Student: What surface of the target does the binder cover?

Tutor: A patch of strands, flanked by loops and helices, on Na(+)-translocating NADH-quinone reductase subunit B from Enterovibrio. It mixes hydrophobic side chains with glycines and charged residues.

Student: Here is the target sequence: MQAHSSSQTAIIVSCGDSGKYLTAVDIGNGIKTYDRDKVGELIYFECLQRAKSHLAEKGFQEAELQIDSVYDEMIGEAACDSSSYTIPIP

And here is the starting design, a 75-residue minibinder: PSRMELIRMMRMMMKFVTMMIKRKGYSKKKKRLLRRIHWTMQILLELFLNDDISSEEFLKSMKRVRRNVKRVLNN

Folding the sequences together gives this model.
Amino acid sequence: MQAHSSSQTAIIVSCGDSGKYLTAVDIGNGIKTYDRDKVGELIYFECLQRAKSHLAEKGFQEAELQIDSVYDEMIGEAACDSSSYTIPIP
Amino acid sequence: PSRMELIRMMRMMMKFVTMMIKRKGYSKKKKRLLRRIHWTMQILLELFLNDDISSEEFLKSMKRVRRNVKRVLNN
Repeated sequence: MQAHSSSQTAIIVSCGDSGKYLTAVDIGNGIKTYDRDKVGELIYFECLQRAKSHLAEKGFQEAELQIDSVYDEMIGEAACDSSSYTIPIP
Repeated sequence: PSRMELIRMMRMMMKFVTMMIKRKGYSKKKKRLLRRIHWTMQILLELFLNDDISSEEFLKSMKRVRRNVKRVLNN
């Protein structure tokens, strides 16, 4: 019997400084568990479609895309587009 | 605006930001912030081209990004 993932939330995080993506799953506790390779390193995806494909293999039909940005309050610059988008998988 | 007009608008904004990143006189910090905004625009354009978000959501996001560009350039 497999663990059912019906309560899980798939998340894609855009990494603005590197131009890559991370994937994660939140099992309903508000904590993101990021996907890692067999040696325990974070898996960085080179494009959004690859991140989507990874989550599709896990059985997800949608994900929350989080676009993170860094805000430097010391100089008052705001480049934040801290939006979250629900997108279909695949 | 039509789908093609929205795409052209985003491409024009991205071209403008690319030109600003290449200009002399902006700080390293300001250029880094502009590059992050450009990255956000690339993501939004990809989402729209894939029909992952609606024209309404795309336009709303474009307005937010445009405001952020102005904020960065004015600081």

How do they meet?

Tutor: Through the binder's second and third helices and the loop between them. All structures and outcomes here come from computational prediction, with nothing measured in the lab. Each trial makes swaps in the template, the best binder so far, and is compared with it.

Student: What does I37L/D52I do?

Tutor: It is expected to hurt badly. In helix 2, L37 gains a contact with target V70. In the loop, I52 still rests on target I87 and P88 but cannot keep aspartate's salt bridge to target K52, and binder L47 loses target I87. The missing charge pair is a plausible cause, though either swap could contribute.

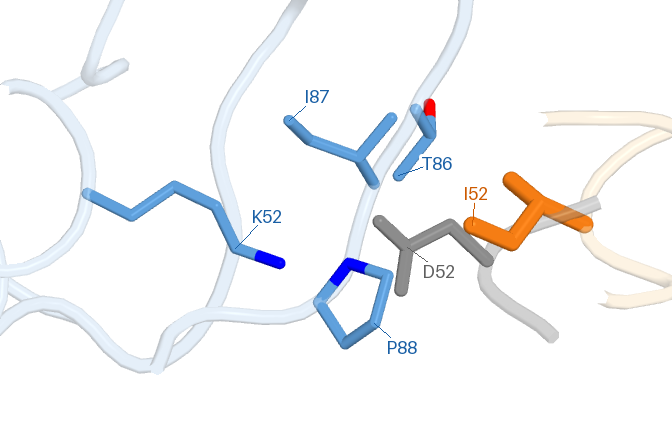
D52I near target K52, T86, I87 and P88, with the old side chain gray, the new one orange and target residues blue. Only one of the repeated predictions is pictured each time, with dashes for its possible hydrogen bonds; the text goes by what most predictions agree on, which may be fewer bonds.

Student: And E46N, in helix 2?

Tutor: It underperforms in silico. Glutamate lies against target L48, whereas the shorter, neutral asparagine finds no lasting partner. Binder D52 also loses target I87. Reach or charge may matter here.

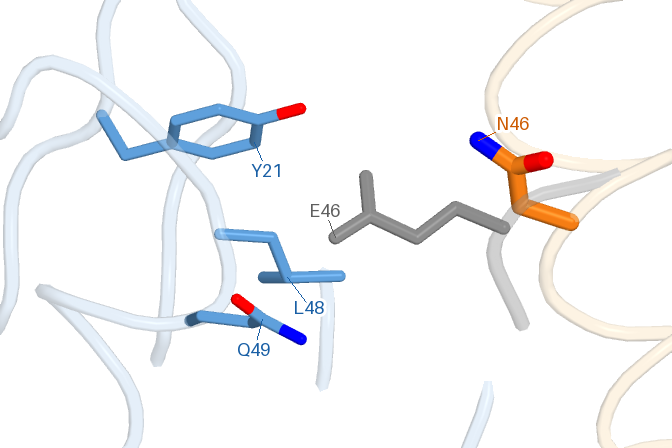
E46N beside target Y21, L48 and Q49.

Student: What about E46L?

Tutor: That is expected to hurt too. Leucine keeps the contact with target L48, so the contacts don't explain the decline. Touching L48 is apparently not all that glutamate offers.

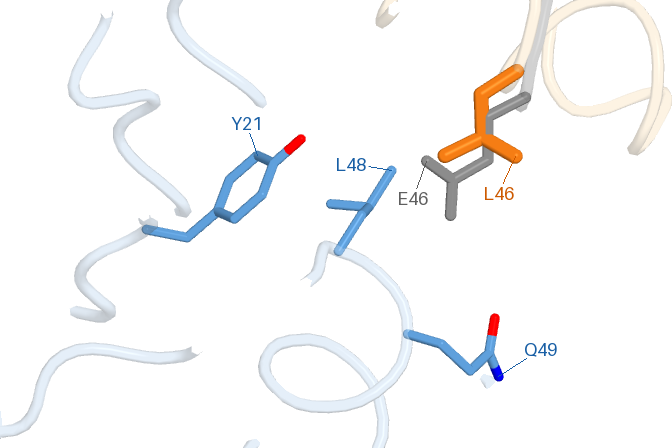
E46L with target Y21, L48 and Q49.

Student: How does W39F fare?

Tutor: It outperforms in silico and becomes the template. Tryptophan, in helix 2, covers target G16, G19 and Y21. Phenylalanine keeps those and adds C15, while binder R36 gains target G16 and D17. Glycines leave backbone exposed for a flat ring to lie on, and the smaller ring may fit more snugly.

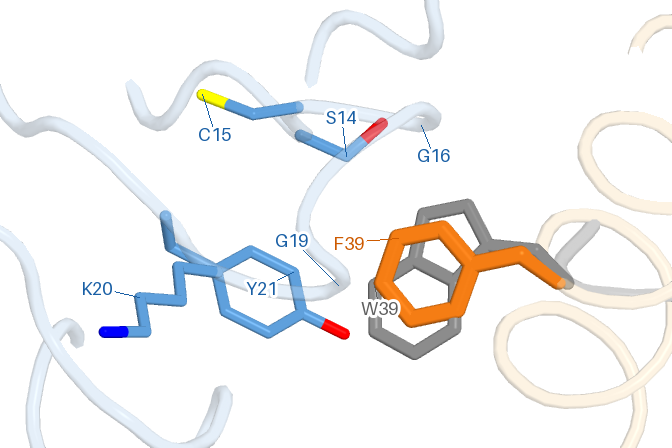
W39F among target S14, C15, G16, G19, K20 and Y21.

Student: What comes of I43V/N68E?

Tutor: The prediction is about level, so the template stays. In helix 2, valine touches target Y21 and I67 just as isoleucine does. In helix 3, N68 only grazes target C80, while E68 hydrogen-bonds to target S69 and meets V70 and Y71. Extra contacts need not mean a better design.

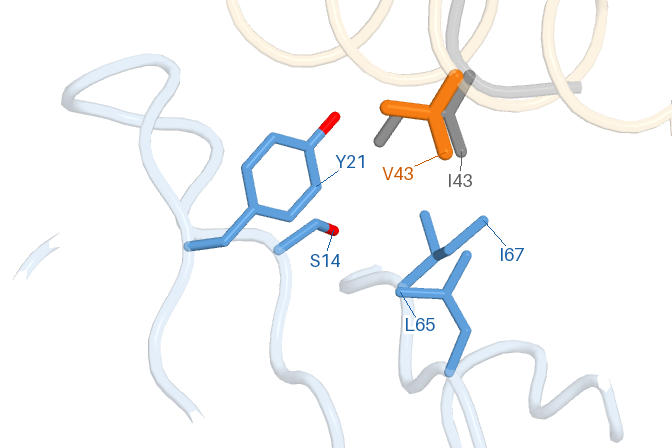
I43V with target S14, Y21, L65 and I67.

Student: And F39G?

Tutor: It underperforms by a wide margin in silico. Without a side chain, the position gives up target C15, G16, G19 and Y21. Binder R32 also loses its salt bridge to target D17, and binder R36 loses target G16 and D17. The ring seems to anchor its neighbors, and glycine may loosen the helix as well.

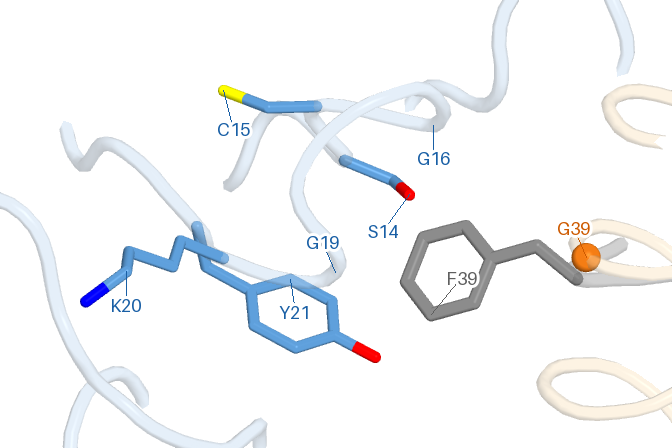
F39G facing target S14, C15, G16, G19, K20 and Y21.

Student: What does R36K change?

Tutor: Next to nothing in the predicted outcome, so it isn't kept. Arginine, in helix 2, touches target G16, D17 and V70, forms salt bridges with D68 and E73, and hydrogen-bonds to the S69 backbone. Lysine just touches G16 and pairs with D17. Either positive side chain seems to suit this acidic area.

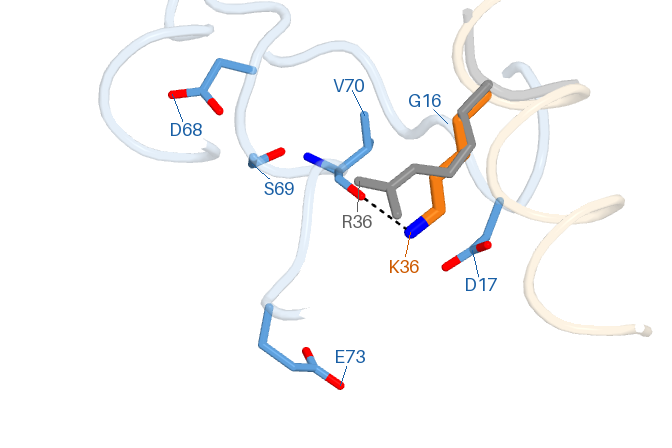
R36K near target G16, D17, D68, S69, V70 and E73.

Student: How about E46K/N50S?

Tutor: The pair is expected to hurt. Lysine drops glutamate's contact with target L48, and binder L47 loses target I87. Position 50, also in helix 2, has no stable partner before or after. That points toward the charge reversal at 46, without isolating it.

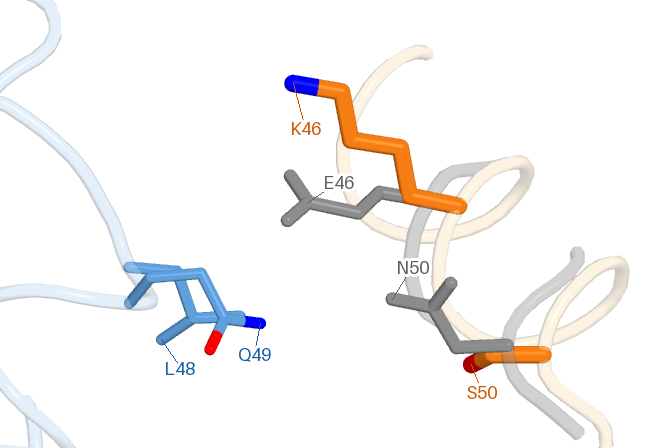
E46K/N50S with target L48 and Q49.

Student: And E46R?

Tutor: It underperforms in silico. Arginine is long, yet it also loses target L48. With neutral and positive replacements both falling short, I infer that the negative charge helps, although glutamate shows no salt bridge to the target.

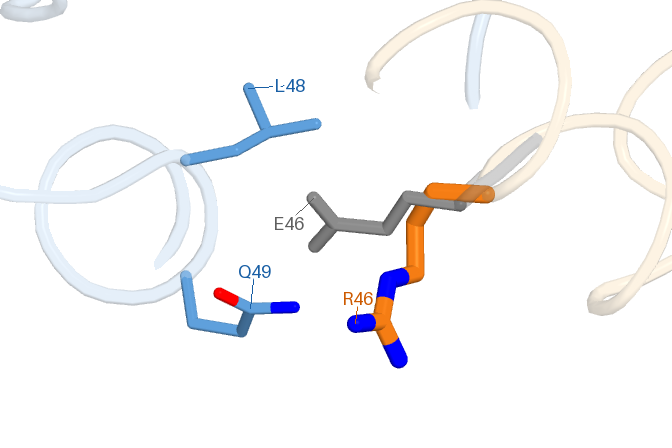
E46R beside target L48 and Q49.

Student: What happens with R36Y/E46P?

Tutor: It is expected to hurt severely. The binder can no longer be placed reliably, so there are no new contacts to read. Tyrosine removes the charge that pairs with target D68 and E73, while proline replaces the glutamate beside target L48 and tends to disrupt helices. Either could be responsible.

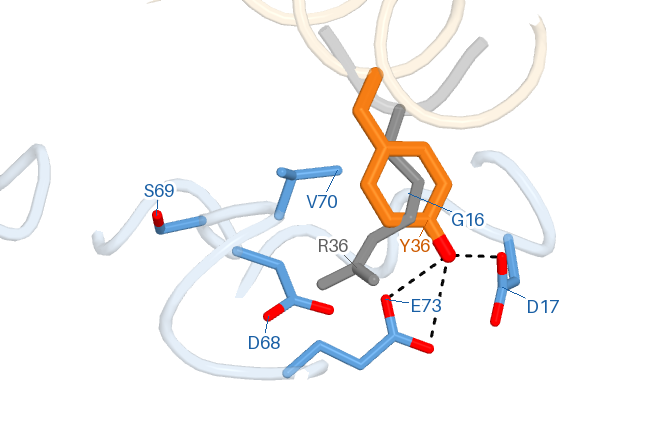
R36Y with target G16, D17, D68, S69, V70 and E73.

Student: And F39H/M41A?

Tutor: This pair underperforms heavily in silico. Of phenylalanine's partners on the target, C15, G16, G19 and Y21, histidine retains only G19. Its smaller, polar ring is the likelier culprit. Position 41 in helix 2 holds no contact either way, but alanine could affect the binder's own fold.

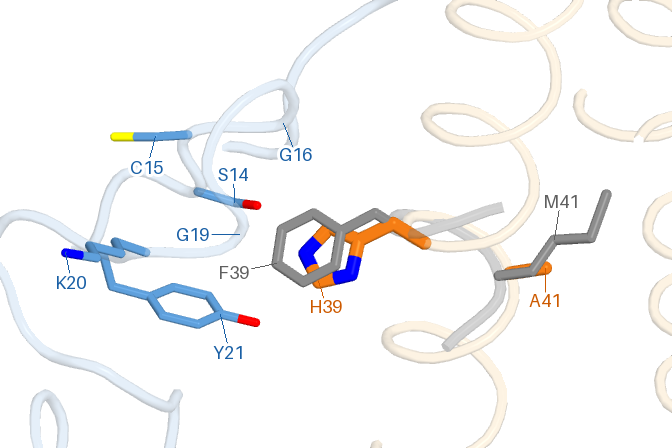
F39H/M41A near target S14, C15, G16, G19, K20 and Y21.

Student: What about R36K/I43T?

Tutor: It is expected to help, and both swaps enter the template. Isoleucine's nonpolar contacts with target Y21 and I67 give way to threonine's hydrogen bonds with S14 and Y21. K36 touches target G16 and forms salt bridges with D17 and E73, where arginine's are with D68 and E73. Binder F39 also gains target S14 and K20.

Student: Which swap matters?

Tutor: R36K alone makes no clear difference, so threonine's hydroxyl probably contributes, by itself or in concert with lysine.

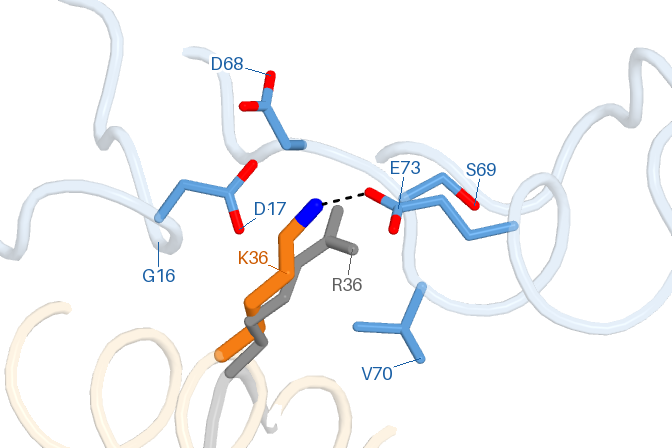
R36K amid target G16, D17, D68, S69, V70 and E73.

Student: How does D52E do?

Tutor: It underperforms in silico. Glutamate preserves the salt bridge to target K52 and the contacts with I87 and P88. Elsewhere, though, binder K36 loses its bridge to target D17, binder T43 its packing against target S14, and binder L47 its contact with target I87. One extra carbon may shift how the binder sits.

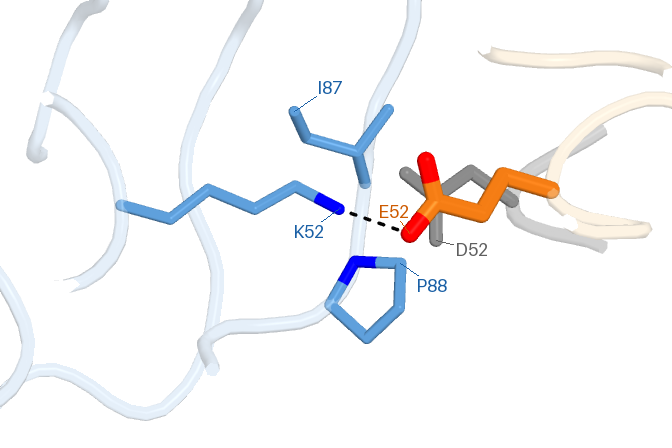
D52E with target K52, I87 and P88.

Student: And F39Y?

Tutor: It is expected to hurt greatly. Phenylalanine spans target S14 to G16 and G19 to Y21, but tyrosine reaches only S18 and G19. Binder K29 and L33 pick up target M74, while L33 loses target E73 and binder K36 loses target D17. There may be no room for the hydroxyl where the ring normally lies.

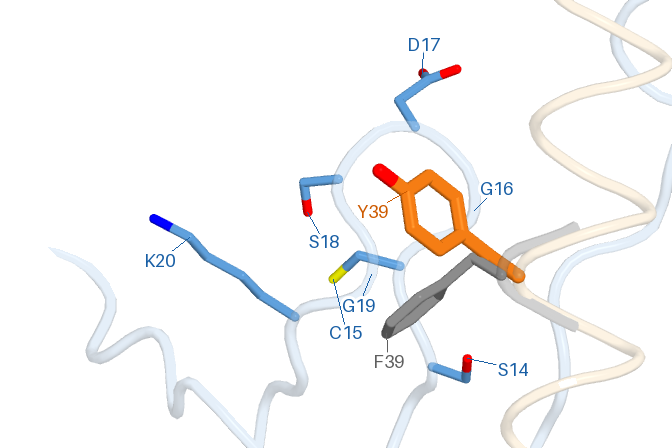
F39Y beside target S14, C15, G16, D17, S18, G19 and K20.

Student: What does L59R/N68M do, in helix 3?

Tutor: It roughly ties the template in silico and isn't kept. Position 59 has no consistent partner with either side chain. N68 brushes target M74 and D81, and M68 brushes V70 and Y71, so both positions look peripheral.

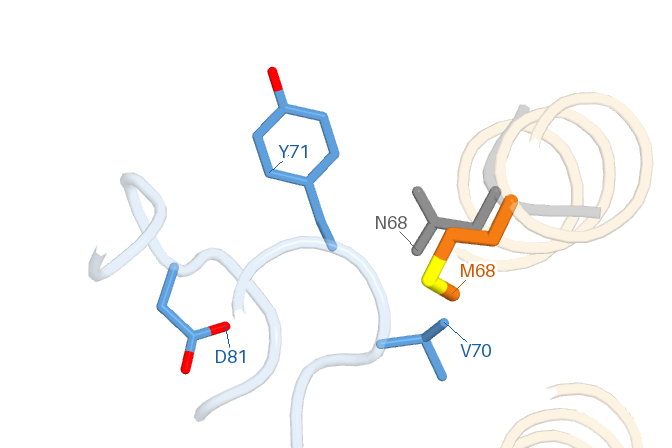
N68M near target V70, Y71 and D81.

Student: How about F39R?

Tutor: In silico, it underperforms sharply. Arginine hydrogen-bonds to the backbone of target G16 and D17 and touches S18, but gives up the ring's broad coverage. Binder T43 loses target S14, and binder L44 loses target I67. Polar bonds seem a poor substitute for flat packing here.

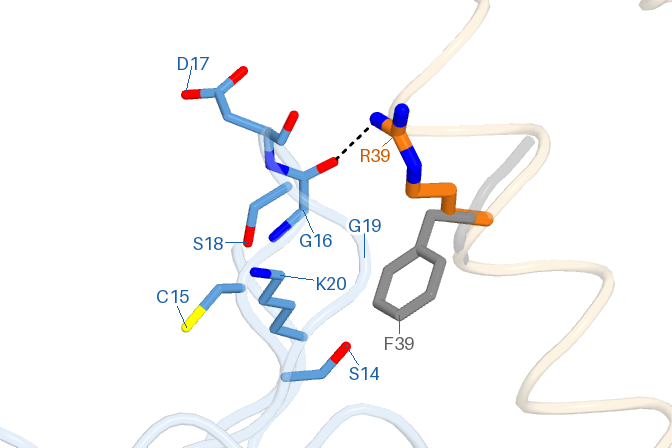
F39R with target S14, C15, G16, D17, S18, G19 and K20.

Student: And E57R/N68M?

Tutor: No real change is expected, and the template stands. In helix 3, R57 keeps glutamate's contact with target Y85 and adds a hydrogen bond to the S84 backbone. M68 settles against target V70 and Y71, replacing asparagine's faint contacts, and binder R64 gains a salt bridge to target D81. The contacts don't explain why this brings no benefit.

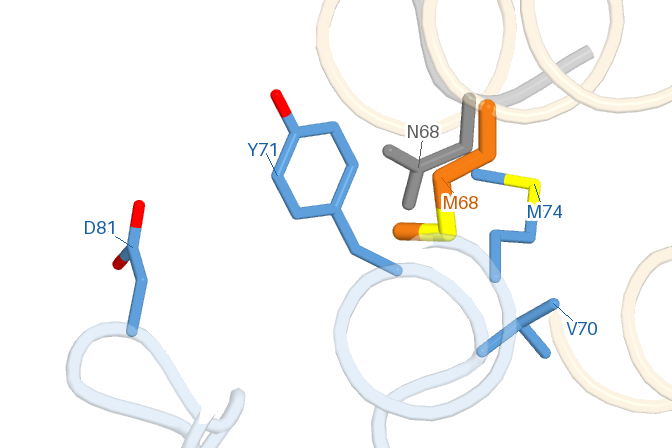
N68M among target V70, Y71, M74 and D81.

Student: Which design is best overall?

Tutor: The one carrying R36K/W39F/I43T. It far outperforms the starting design in silico, and its interface is predicted with confidence. Its sequence is: PSRMELIRMMRMMMKFVTMMIKRKGYSKKKKRLLRKIHFTMQTLLELFLNDDISSEEFLKSMKRVRRNVKRVLNN

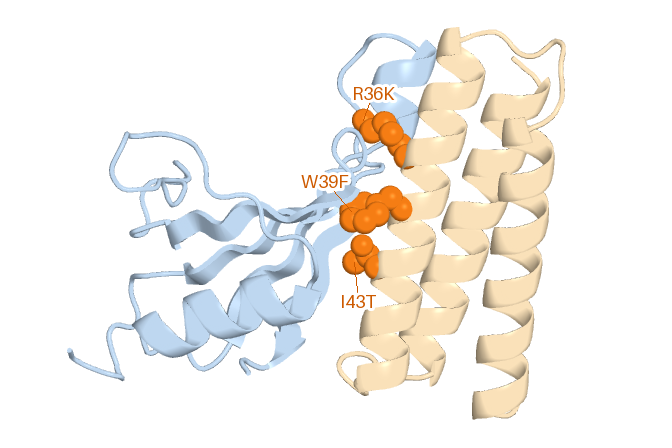
The final complex, with the target pale blue, the binder pale orange and the side chains that differ from the start as orange spheres.

Student: So what does this target want from a binder?

Tutor: The predictions favor phenylalanine at binder position 39, lying across the target's glycine-rich turn between S14 and Y21. Around it, they favor a positive residue at 36 facing target D17 and E73, and threonine at 43, tested together with K36, bonding to target S14 and Y21. Farther along, they favor glutamate at 46 beside target L48 and aspartate at 52 paired with target K52. Binder L44 and L47 cover the hydrophobic strand surface, including target L65, I67, Y85 and I87, though no swap tests them.

Student: And what should I avoid?

Tutor: The predictions disfavor glycine, polar or charged side chains at 39, even tyrosine, and tryptophan does less well than phenylalanine. They also disfavor replacing E46, lengthening D52, or combining tyrosine at 36 with proline at 46. The swaps tried at binder positions 57, 59 and 68 are tolerated but bring no predicted gain, even when they add contacts.